# Reading a nanobody interface with GET4

The starting design is a 118-residue nanobody whose three binding loops rest on a mostly helical surface of Arabidopsis thaliana GET4.

Target sequence: MSRERIKRELPPVQEHIDKLRKVIEEGNYYGALQMYKSISARYVTAQRFSEALDILFSGACIELEHGLVNCGADLAILFVDTLVKAKSPCNDETLDRIRCIFKLFPRVPVPPHLVDVSDDEDVQNLQESLGEARSRVENLTSFLRAAIKWSAEFGGPRTGYPELHAMLGDYLYTECPELDMVRISRHFVRAEDPEKFASMLVNFMGRCYPGEDDLAIARAVLMYLSMGNMKDANFMMDEIKKQAETKNPELSESDLIQFISYLLETLQRDALPLFNMLRVKYKSSIDRDQLLNELLDEIAERFYGVQRKNPLQGMFGDIFKMMG

Starting nanobody: EVQLVESGGGLVQAGGSLRLSCAASGFTFSFEAMGWYRQAPGKQRVVVATIMTRAETKYSNSVKGRFTISRDNAKNTVYLQMNSLKPEDTAVYYCAAGIPAYIRKDYWGQGTQVTVSS

Numbering runs sequentially along each chain, without an antibody scheme. CDR1 meets the target's basic R99 and K103, while CDR2 lies over its acidic D92, E93, D96 and E163. CDR3 covers a more hydrophobic patch around target F57, C61, I62 and L104.

All structures and effects here come from a model's assessment of the interface, not from measurement. Each design is compared with the template, the best design up to that point.

## 1. R104K

Q: Binder R104, in CDR3, forms a salt bridge with target E65. Would R104K be worth keeping?

A: Not especially; predicted binding barely changes, and the template stands. Lysine loses the bridge and only grazes target L104, while binder E56 gains a backbone hydrogen bond to target D92. The bridge appears dispensable.

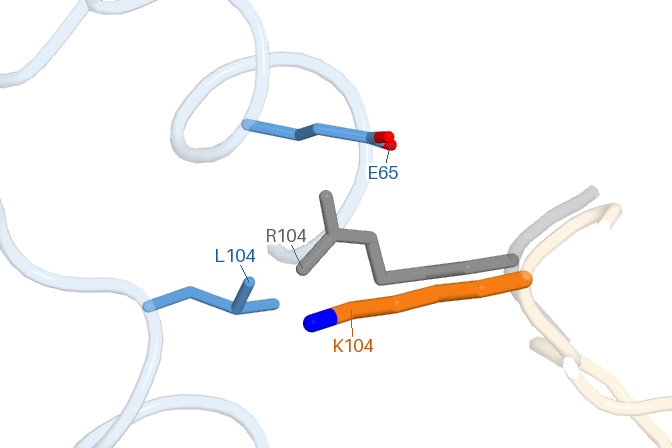
R104K near target E65 and L104, with the old side chain gray, the new one orange and target residues blue. Dashes in these pictures mark polar contacts in a single prediction; a bond that most other predictions lack is treated as absent in the text.

## 2. A55F

Q: Binder A55, in CDR2, has no steady target contact. What does A55F do to affinity?

A: It leaves predicted affinity about the same, so alanine stays. The ring merely brushes target D92, probably finding little surface to bury. Binder E56 again gains a backbone hydrogen bond to D92.

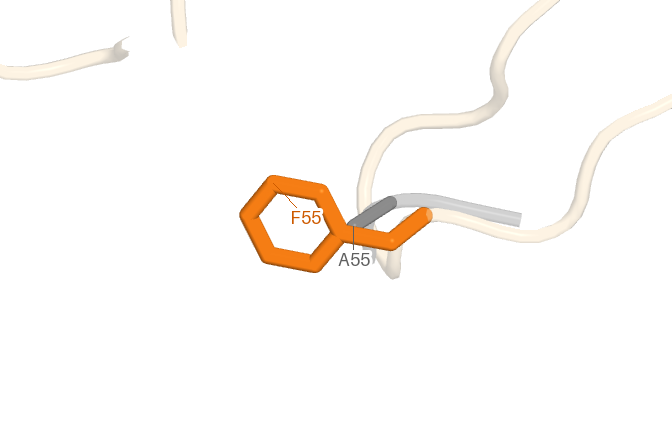
A55F, with no target residue close enough to draw.

## 3. A55G

Q: A55G removes the methyl group from that same unengaged alanine. Does binding rise?

A: Yes, predicted binding rises slightly, and A55G enters the template. Glycine hardly reaches target D92, so contacts do not explain the gain. Extra backbone freedom may help the loop settle.

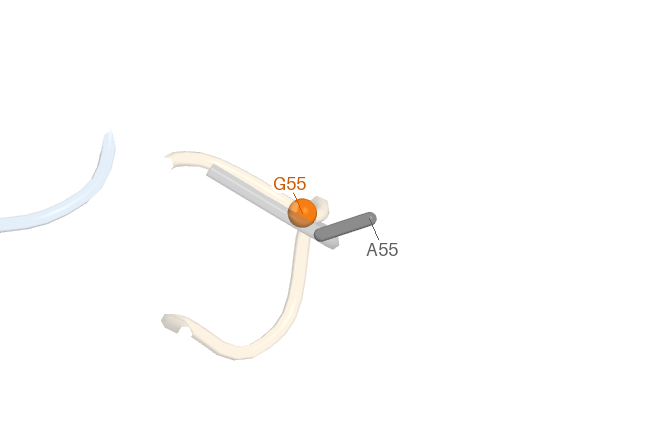
A55G, with no target residue near enough to show.

## 4. R54I

Q: Binder R54, in CDR2, forms salt bridges with target D96 and E163, hydrogen-bonds to Y161, rests on D92 and lies near the like-charged R99. Should R54I go into affinity maturation?

A: No; it is predicted to undermine binding severely, and R54 stays. The model finds no reliable placement for the nanobody. Isoleucine offers neither charge nor side-chain hydrogen bonds, suggesting that arginine's polar links anchor the loop.

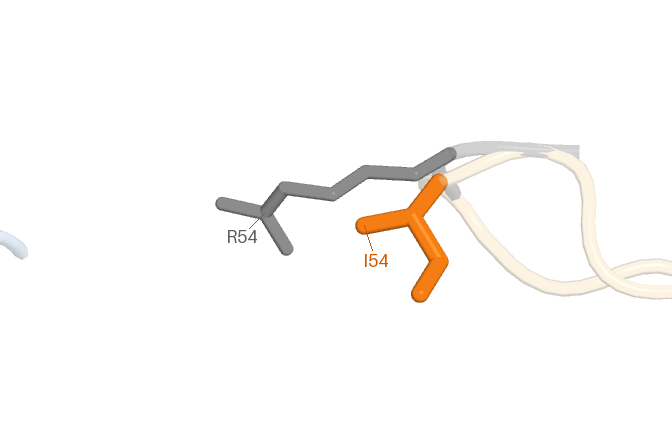
R54I, with the old binder laid onto the new pose and no target residue close enough to draw.

## 5. A101L

Q: Binder A101, in CDR3, touches target F57 and hydrogen-bonds through its backbone to S58. If A101L were adopted, would it be worth keeping?

A: Not especially; computed binding hardly moves, and the template is unchanged. Leucine reaches target I17 and D54 but gives up alanine's contacts, perhaps an even trade. Binder R54 also picks up target L95.

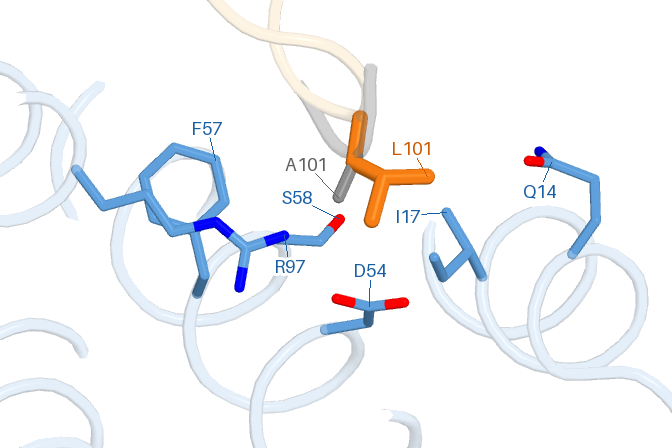
A101L among target Q14, I17, D54, F57, S58 and R97.

## 6. A101Y

Q: What does A101Y, replacing that same alanine beside target F57 and S58, do to affinity?

A: It raises predicted affinity and joins the template. Tyrosine lies against target V13, Q14, I17 and D54 and keeps the backbone bond to S58. Covering more surface while retaining that bond may be its advantage over leucine. Binder E56 also adds a hydrogen bond to the backbone of target D92.

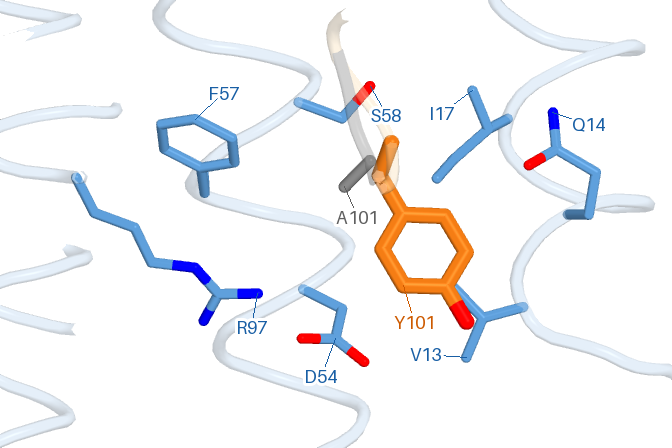
A101Y among target V13, Q14, I17, D54, F57 and S58.

## 7. E56S

Q: Binder E56, in CDR2, sits against target D92 despite their like charges and hydrogen-bonds to the backbones of D92 and E93. Does binding rise after E56S?

A: No, it stays about flat in the prediction, and E56 remains. Serine still touches and hydrogen-bonds to D92, which may be enough. In CDR1, binder F31 settles against target K103 as binder E32 loses its salt bridge there.

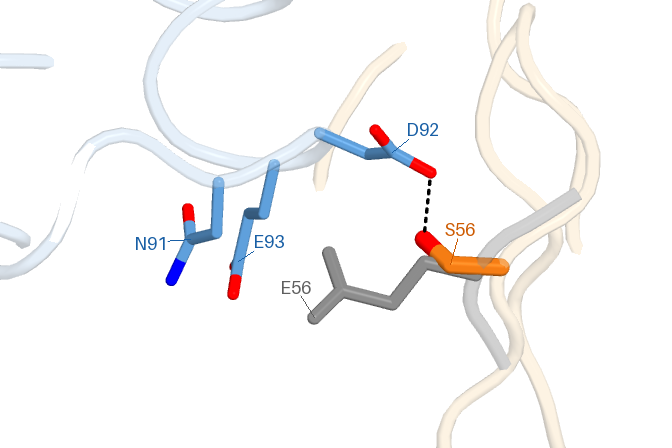
E56S beside target N91, D92 and E93.

## 8. E56R

Q: E56R reverses the charge of the glutamate that contacts target D92 and E93. Should this replacement go forward?

A: No; modelled binding drops sharply, so the template holds. A positive charge might seem suited to this acidic patch, but arginine only skims target N91. Binder M52 loses contact with target D92, and binder T53 loses its packing against D96 and hydrogen bond to R99. Since serine is tolerated, fitting closely against D92 probably matters more than charge.

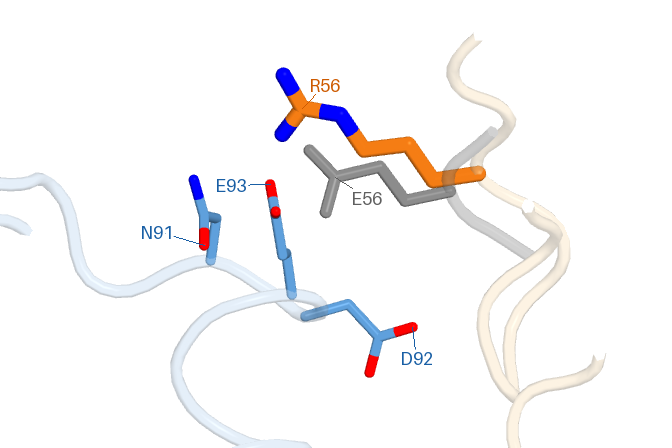
E56R beside target N91, D92 and E93.

## 9. F31E

Q: Binder F31, in CDR1, makes only glancing contact with target R99 and K103. Would F31E be worth keeping?

A: Yes, predicted binding improves slightly, and the template takes it. Glutamate forms a salt bridge with K103, while binder E32 loses its own. An acid plausibly suits this basic patch, and the exchange of bridges may explain why the gain is small.

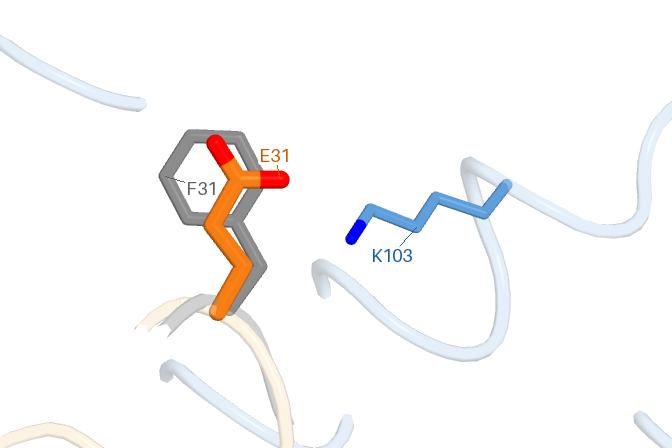
F31E beside target K103.

## 10. Y101N and Y102H

Q: Binder Y101 covers target V13, Q14, I17 and D54. Its CDR3 neighbor Y102 contacts target F57, C61, I62, E65, C100 and L104 and hydrogen-bonds to E65. What do Y101N and Y102H together do to affinity?

A: They greatly reduce predicted affinity, and both tyrosines stay. Asparagine loses V13 and Q14, while histidine loses E65, C100 and L104. Elsewhere, CDR1 gains salt bridges, but binder R54 loses its bridge to target E163. The smaller side chains probably leave the surface underfilled, though neither replacement can be blamed alone.

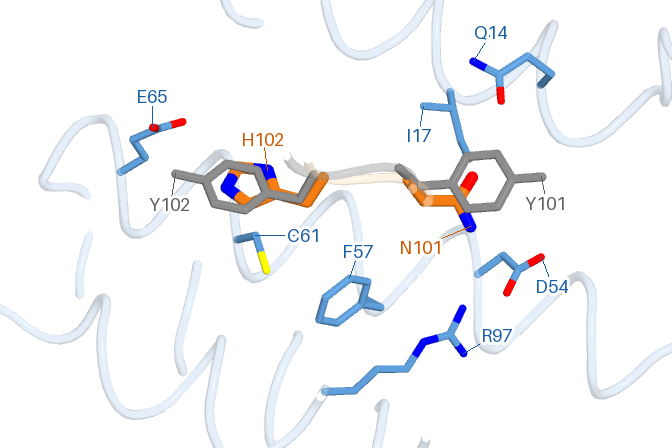
Y101N and Y102H among target Q14, I17, D54, F57, C61 and E65.

## 11. M52K and Y102T

Q: Binder M52, in CDR2, lies across target D92, E93 and D96, while binder Y102 fills the patch around target F57. Determine whether binding rises after M52K with Y102T.

A: No, it is predicted to fall steeply, and neither is kept. No trustworthy pose emerges, so new contacts cannot be read. Losing the aromatic ring, adding a charge at a packed position, or both could be responsible.

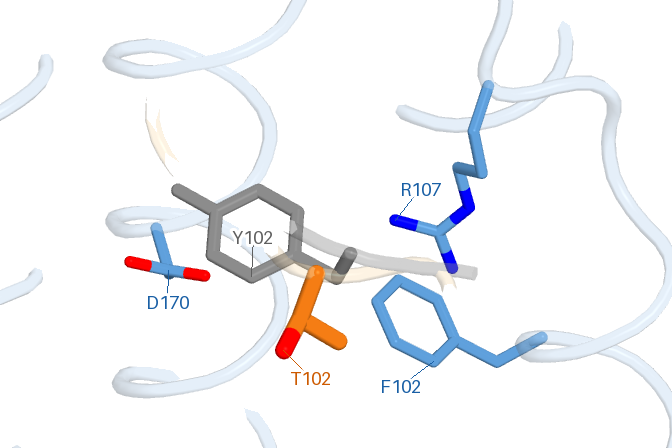
Y102T, with the old binder laid onto the new pose and target F102, R107 and D170 drawn.

## 12. M52W and Y102W

Q: M52W and Y102W enlarge those same residues, on the acidic and hydrophobic patches respectively. Should the pair go into affinity maturation?

A: It is optional; predicted binding is about the same, and the template is retained. Both tryptophans touch the same target residues as their predecessors, and binder I99 gains target C100. However, the hydrogen bond to target E65 disappears, as do salt bridges to target K103 and E163. Large rings seem tolerated, although opposing effects could be cancelling.

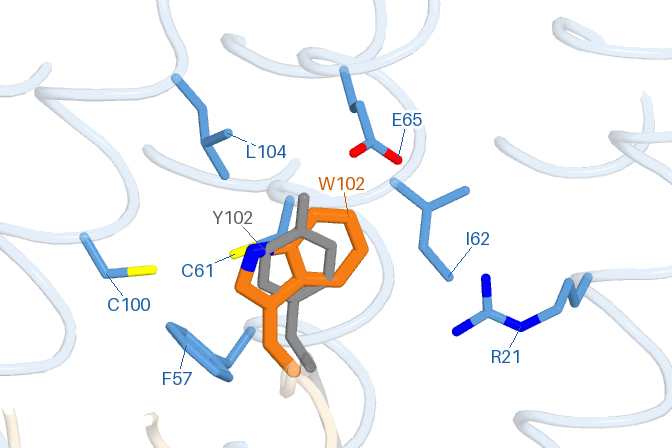
Y102W among target R21, F57, C61, I62, E65, C100 and L104.

## 13. M52F

Q: M52F alone replaces the methionine lying over target D92, E93 and D96. Would it be worth keeping?

A: Yes, computed binding improves slightly, and F52 enters the template. Its target partners are unchanged, so they do not explain the gain. A flat, rigid ring may fit them more snugly than flexible methionine.

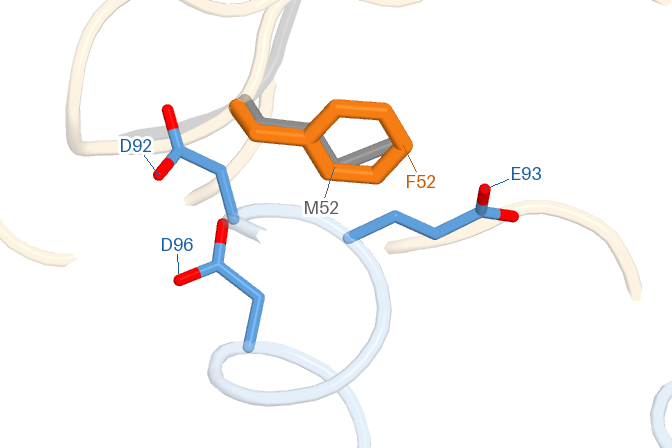
M52F against target D92, E93 and D96.

## 14. F52K

Q: Binder F52 now rests on target D92, E93 and D96. What does F52K do to affinity?

A: It reduces predicted affinity greatly, and F52 stays. Lysine forms salt bridges with D92 and D96, but contacts shift across the interface: binder T53 loses its hydrogen bonds to target D96, and binder E31 its bridge to target K103. The new charge pairs apparently cannot repay that disruption and the cost of shedding water.

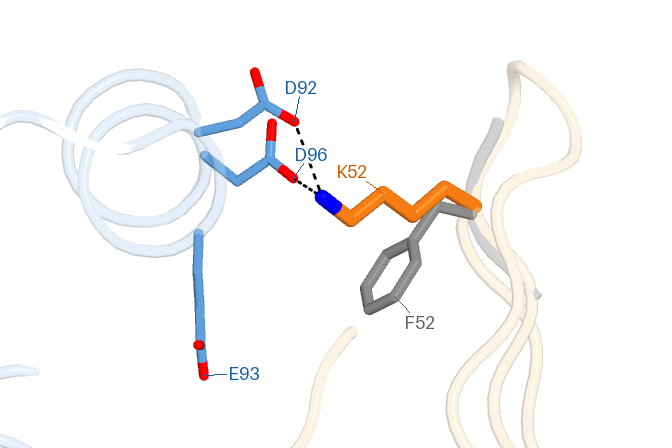
F52K near target D92, E93 and D96, with the old binder laid onto the new pose.

## What GET4 wants from a binder

The best design carries F31E, M52F, A55G and A101Y. Its interface is confidently modelled, and its predicted binding is far better than the starting design's.

Final sequence: EVQLVESGGGLVQAGGSLRLSCAASGFTFSEEAMGWYRQAPGKQRVVVATIFTRGETKYSNSVKGRFTISRDNAKNTVYLQMNSLKPEDTAVYYCAAGIPYYIRKDYWGQGTQVTVSS

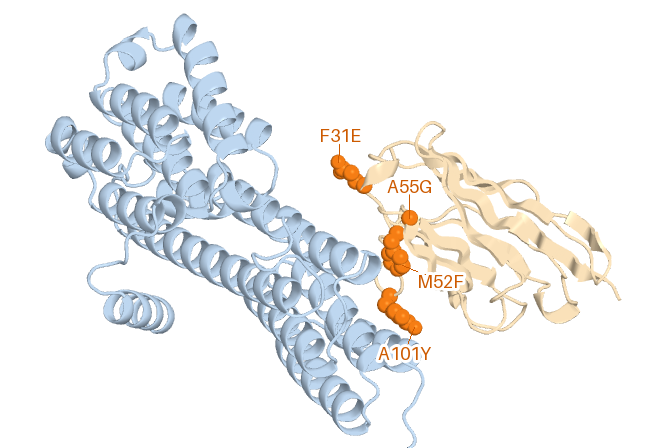
The final complex, with the target pale blue, the binder pale orange and side chains that differ from the start as orange spheres.

In CDR3, the predictions favor large aromatics: Y101 reaching target V13, Q14 and I17, and Y102 covering the hydrophobic patch alongside binder I99. In CDR2, they favor an uncharged packing residue at 52, preferably phenylalanine, and arginine at 54 to engage target Y161 and E163. Position 56 suits glutamate or serine held against target D92. Binder T53 and K58 supply polar links to target D96 and E93, though neither is varied here. Glycine at 55 and glutamate at 31 bring small predicted gains.

The predictions disfavor isoleucine at 54, shrinking both tyrosines together, lysine at 52 and arginine at 56. Even on this acidic surface, they reward close fit and intact hydrogen bonds over added positive charge.